# Editing a minibinder against an EF-hand protein

The target was an EF-hand protein from *Anaeramoeba ignava*.

Target sequence: MSELTQEQKEKLQEVFDLFDYNLDGKIEFDQLGSLIRAAGQFPTDTEIQEIIENFKQNETEVDFDKFLELIQRFEGAKEQKEEELIKAFSTLDKENNGFVLASDLRYALTKLGTPLPRDVVTQMIKEVGMDSDGKINYKEFVKMMIQK

Starting binder: SSLLVRMLVFAYLAILVRRLRKLDKAIEKVYKDKKEKKKKKKKLNKIKKKFRKAVKKFEKTGDNKEFAKALKELKNELEEVEKEVEKKEKKKQ

In silico complex, binder last:
């Protein structure tokens, strides 16, 4: 397990402060999932629920030190999460070559599962980046998602 | 699939948070005039407030579509301020 650098802690403090609108140094459990995700981690809803269940029954909030502890644990699992994310994209990689067509991704996001609005998906794909051929290198995209 | 949808919405969230942090620092670096800096910080703080509101609503509803749309709107507002800061930075040269 790698320890967080001072620079990483400063970045995480800024993320924490974004969510601490009461300015009391604590974030409520109902925002914990979004907080950890905003920090660039990808917990499942089950993992968030398990974290909350490990707190005392009268606790409803986390402070910055606890937030750092949680991030450090997810940092230790980062490689596994990368593999899971890449595997999800690979279901769209028909040629098994590490690329997906942006059009295929857009179709999956707008037509399958819980569809997103097309204009939102278009903007997400632009933020992610595609090459001039309309293809997305999803392994590089996943690295960028996780590395921040 | 719904897993891919959730993962991309949360990736978009993380990207926007990184951009907010970078813009906050860029405003400190680029704007020397105290009054201009305060004006840009005020615009950024309005975006941050809207961001917090969108997150709170999402935690209550779990609505990925609504959240993604709110994030896109925030991204557009953020991009406008980023362009202003970028133009100011280039004029210093």

All structures and binding outcomes here were computed, not measured.

## Around target Leu116 and Ser34

Round 1 made p.Val9Tyr in binder helix 1, where valine rested against target Leu116. The edit weakened predicted binding and was dropped. The complex could not be modelled reliably, but an aromatic ring may have been too large for this spot.

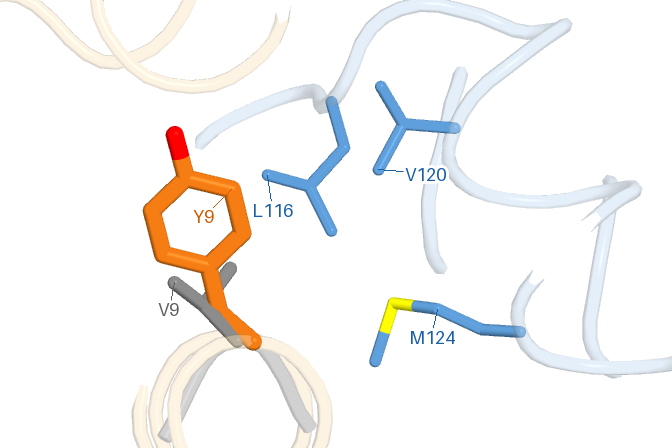
p.Val9Tyr with target Leu116, Val120 and Met124 (old side chain gray, new orange, target residues blue). Only one of the repeated predictions is pictured each time, with dashes for its possible hydrogen bonds; a bond that most other predictions lack is treated as absent in the text.

Round 2 tried p.Glu59Trp in helix 2. The glutamate lay against target Asp30 and Ser34, hydrogen-bonding to the serine's side chain and backbone. This binder was predicted to underperform the parent sequence by far. Its placement was uncertain; bulky tryptophan probably could not reproduce the carboxylate's bonds.

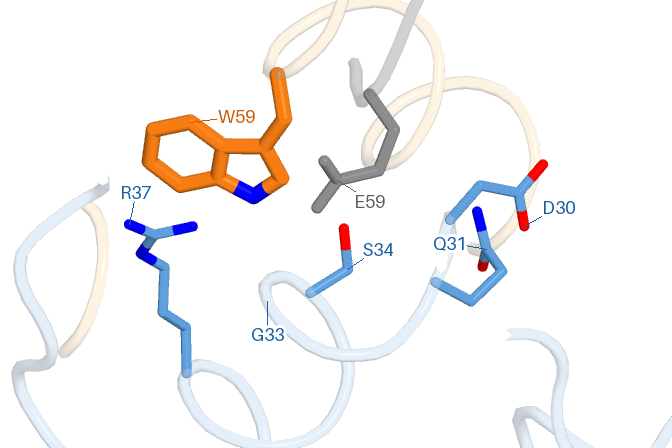
p.Glu59Trp with target Asp30, Gln31, Gly33, Ser34 and Arg37.

Round 3 introduced p.Leu13Met in helix 1, where leucine touched target Arg37 and Ala38. The variant's modelled hold was stronger, and it became the parent sequence. Methionine kept those contacts and reached target Ser34, although binder Lys56 lost its packing against target Tyr21 and Gln31. The longer, unbranched chain likely followed this surface better.

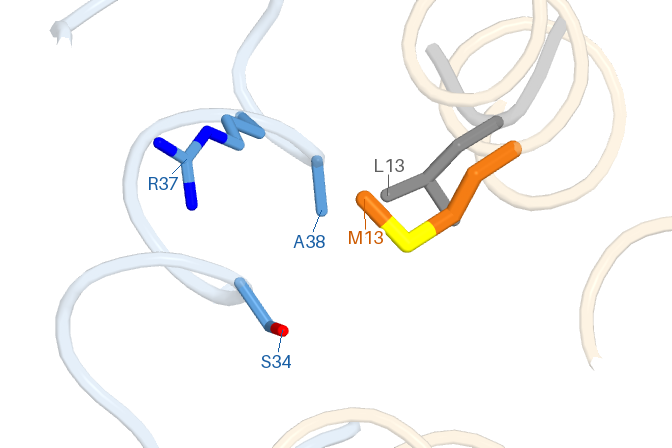
p.Leu13Met with target Ser34, Arg37 and Ala38.

## The target's Pro117 loop and Leu18 patch

Round 4 made p.Lys69Ser in helix 3, where lysine leaned on target Pro117. The edit had essentially no effect on predicted binding and was not kept. Serine only grazed target Pro117 and Val120, suggesting that the lysine's packing contributed little.

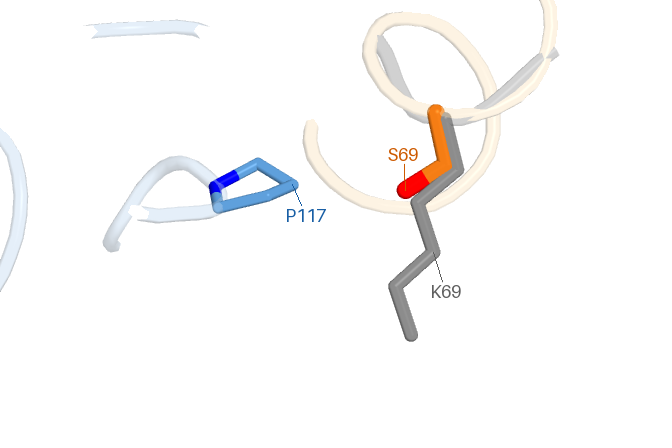
p.Lys69Ser with target Pro117.

Round 5 tried p.Leu20Ile in helix 1, where leucine brushed target Leu18. This binder roughly matched the parent sequence in the prediction and was set aside. Isoleucine made no lasting contact, while binder Val55 settled against target Phe19. Position 20 seemed peripheral.

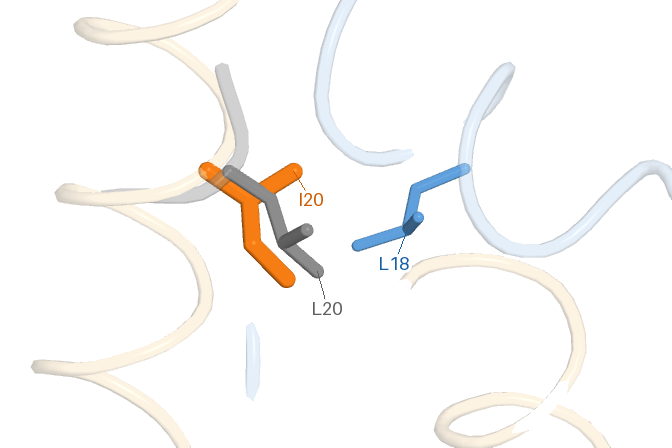
p.Leu20Ile with target Leu18.

Round 6 introduced p.Val17Ala, a turn earlier, where valine sat against target Val15 and Leu18. The variant's computed hold was much weaker. Alanine scarcely reached Leu18, and binder Arg21 lost contact with target Lys11. Removing valine's methyl groups probably left this hydrophobic patch underfilled.

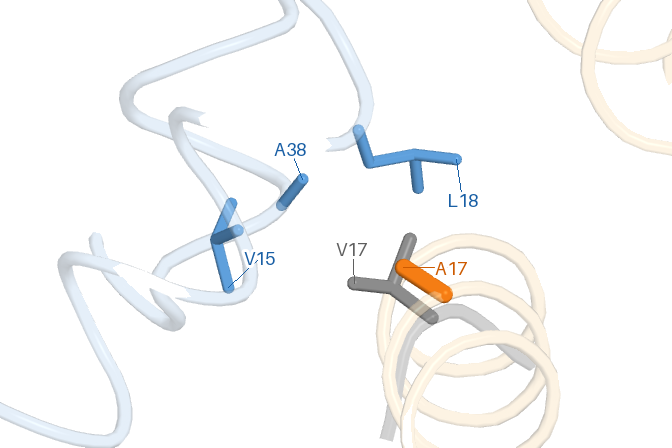
p.Val17Ala with target Val15, Leu18 and Ala38.

Round 7 made p.Val9Ala, again at the valine resting on target Leu116. The edit greatly weakened predicted binding. Alanine kept only a faint contact with Leu116. Taken with the tyrosine result, this suggested a site that needed filling but had limited room.

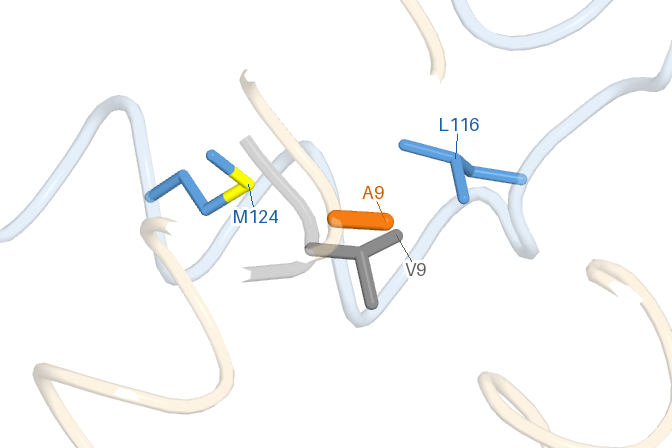
p.Val9Ala with target Leu116 and Met124.

## Helix 2 and the flanking contacts

Round 8 tried p.Val55Gln in helix 2, where valine lightly touched target Phe19, Gln31 and Ser34. This binder was expected to fall far short of the parent sequence. No dependable arrangement emerged, but even a light contact may leave no space for a longer, polar side chain.

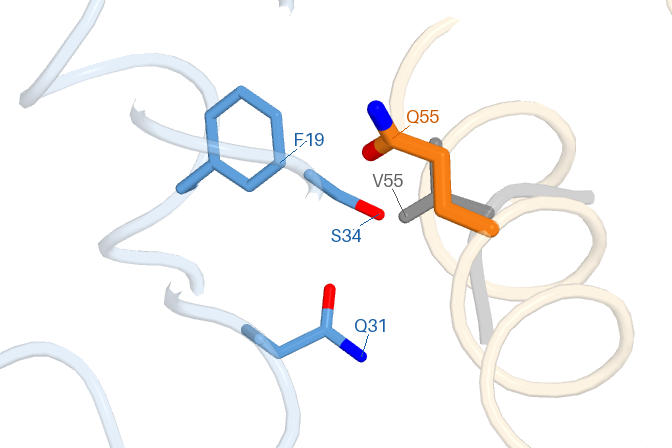
p.Val55Gln with target Phe19, Gln31 and Ser34.

Round 9 introduced p.Phe58Leu in helix 2, where the ring skimmed target Ser34. The variant's modelled hold was weaker. Leucine made no persistent target contact. So small a change hardly explained the loss; the ring may have supported the binder's own fold.

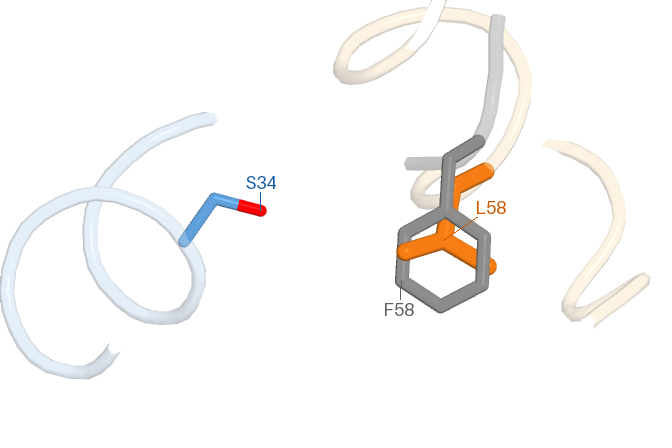
p.Phe58Leu with target Ser34.

Round 10 combined p.Ile15Arg in helix 1 with p.Arg52Ser in helix 2. Ile15 grazed target Glu127, while Arg52 hydrogen-bonded to the backbone of target Leu18 and lay against target Tyr21. The pair sharply weakened predicted binding. Yet Arg15 formed a salt bridge with Glu127, and Ser52 kept the old contacts and added a backbone hydrogen bond to Tyr21. The contacts did not explain the loss, and neither edit could be singled out.

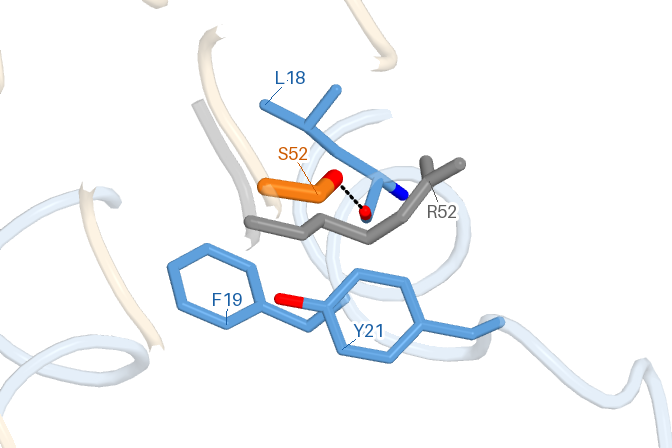
p.Arg52Ser with target Leu18, Phe19 and Tyr21.

Round 11 tried p.Lys75Glu in helix 3, where lysine touched target Gln123. This binder was computed to be about level with the parent sequence and was not retained. Glutamate found no steady partner. Tolerance of a reversed charge suggested an exposed position at the rim.

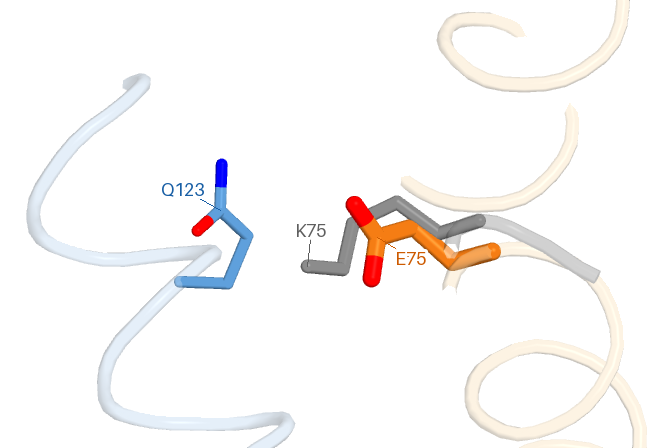
p.Lys75Glu with target Gln123.

Round 12 paired p.Leu4Asp in helix 1 with p.Val55Thr. Leu4 nestled against target Ala88, Phe89 and Leu92; Val55 brushed target Phe19, Gln31 and Ser34. The variant's predicted hold was about unchanged, and neither edit was kept. Asp4 lost the hydrophobic contacts, though binder Leu3 now met Phe89. Thr55, close to valine in shape, fitted against Phe19 and Ser34 and hydrogen-bonded to Gln31. A loss and a gain may have cancelled, or both edits may have been harmless.

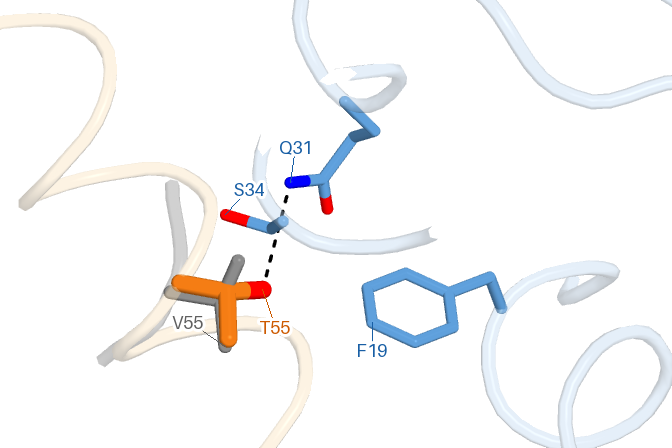
p.Val55Thr with target Phe19, Gln31 and Ser34.

## Helix 1 and the target's Met124 side

Round 13 combined p.Phe10Gly and p.Met13Ala in helix 1. Both old residues lay against target Arg37, and Met13 also touched target Ser34 and Ala38. Together the edits greatly weakened predicted binding, and the binder could not be placed with confidence. Stripping neighbouring side chains probably removed much packing, and glycine can destabilize a helix, but each edit's share was unknown.

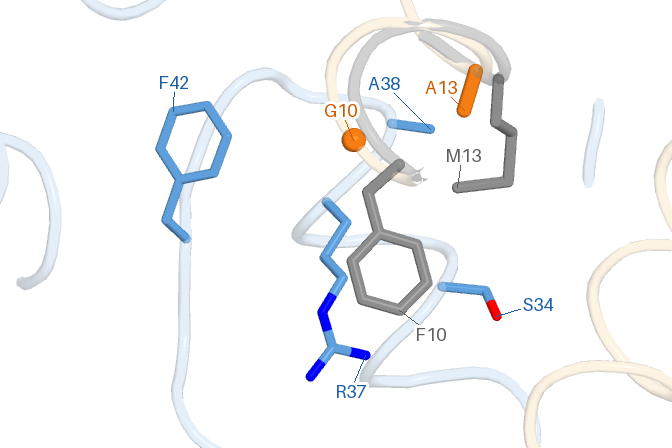
p.Met13Ala and p.Phe10Gly with target Ser34, Arg37, Ala38 and Phe42.

Round 14 tried p.Ala68Phe in helix 3, where alanine just reached target Leu116 and Val120. This binder was predicted to underperform the parent sequence. The ring pressed against both and against target Pro117, but binder Val9 lost Leu116, and binder Lys65 and Lys69 lost Pro117. The added bulk apparently displaced useful contacts.

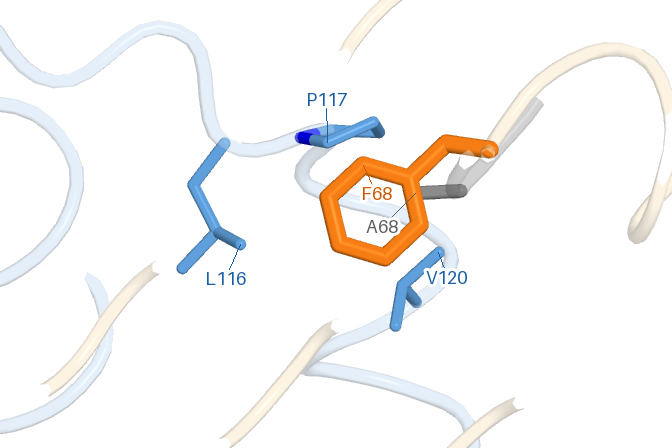
p.Ala68Phe with target Leu116, Pro117 and Val120.

Round 15 introduced p.Leu8Met in helix 1, where leucine sat among target Leu109, Met124 and Phe141. The variant's computed hold was stronger, and it became the parent sequence. Methionine kept Leu109 and Met124 but not Phe141. Binder Tyr12 and Lys75 made new interactions with target Gln123, and binder Ile15 with target Glu127. The flexible side chain may have let the helices seat better.

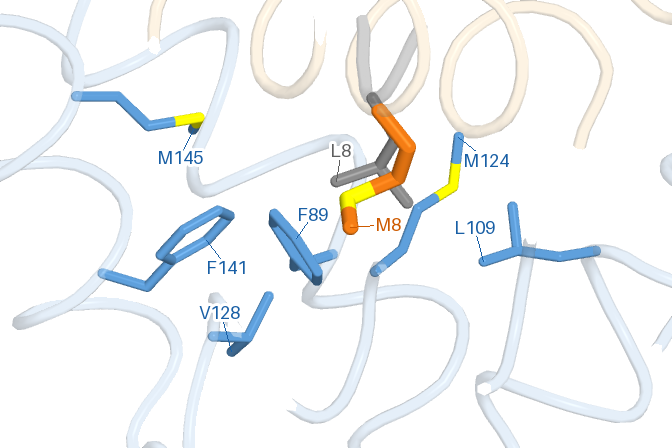
p.Leu8Met with target Phe89, Leu109, Met124, Val128, Phe141 and Met145.

Round 16 made p.Ser2Asn at the start of helix 1, where serine had no regular target contact. The edit left predicted binding about the same and was dropped. Asparagine hydrogen-bonded to the backbone and side chain of target Thr114, but such bonds at a helix end may merely replace bonds to water.

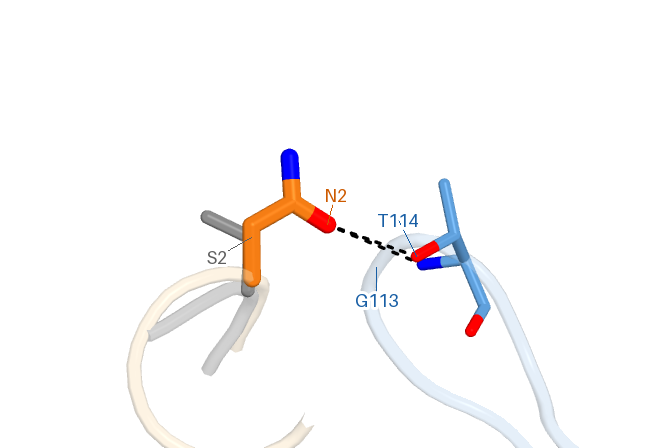
p.Ser2Asn with target Gly113 and Thr114.

Round 17 paired p.Ala11Trp in helix 1 with p.Lys69Val in helix 3. Ala11 touched target Met145, and Lys69 target Pro117. This binder was predicted to outbind the parent sequence, and both edits were kept. Trp11 spread across target Phe42, Glu127, Val128, Phe141 and Met145, while Val69 stayed on Pro117. The indole seemed to fill a largely hydrophobic hollow, although neither edit was tested alone, so the gain belonged to the pair.

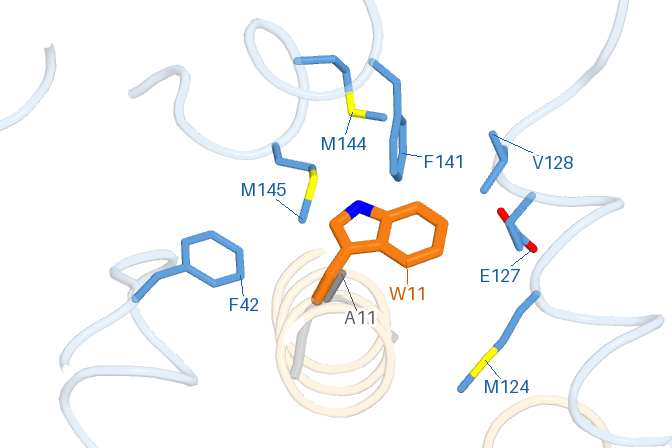
p.Ala11Trp with target Phe42, Met124, Glu127, Val128, Phe141, Met144 and Met145.

## The whole interface

The best design carried p.Leu8Met, p.Ala11Trp, p.Leu13Met and p.Lys69Val. It was predicted to bind far better than the starting binder, with a confidently modelled interface.

Final binder: SSLLVRMMVFWYMAILVRRLRKLDKAIEKVYKDKKEKKKKKKKLNKIKKKFRKAVKKFEKTGDNKEFAVALKELKNELEEVEKEVEKKEKKKQ

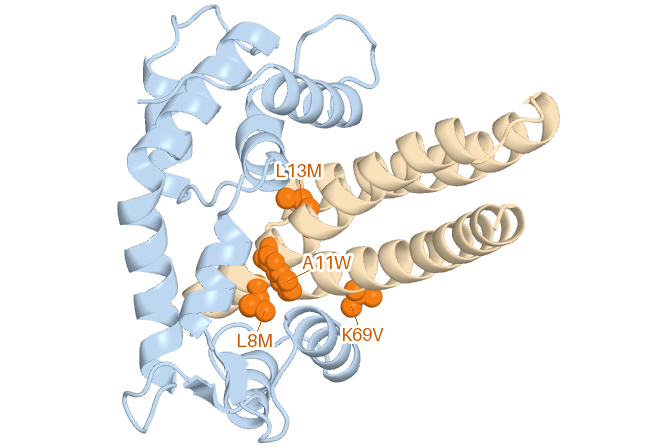
The final complex, with the target pale blue, the binder pale orange and the changed side chains as orange spheres.

The predictions favored an interface carried by hydrophobic side chains on binder helix 1, each sized to its site. They preferred flexible methionine at position 8, against target Leu109 and Met124, and at position 13, against target Arg37 and Ala38. Valine suited position 9, on target Leu116, and position 17, on target Val15 and Leu18. Tryptophan at position 11, accompanied by Val69, was favored near target Phe141 and Met145.

On helix 2, they favored a compact residue at position 55, phenylalanine at 58, and glutamate at 59 to hydrogen-bond with target Ser34. Binder positions 2, 20, 69 and 75 tolerated the substitutions tried.

The predictions argued against shrinking binder Val9 or Val17, trimming positions 10 and 13 together, combining Arg15 with Ser52, or adding bulk at 9, 55, 59 or 68. New hydrogen bonds and salt bridges were no guarantee of better predicted binding.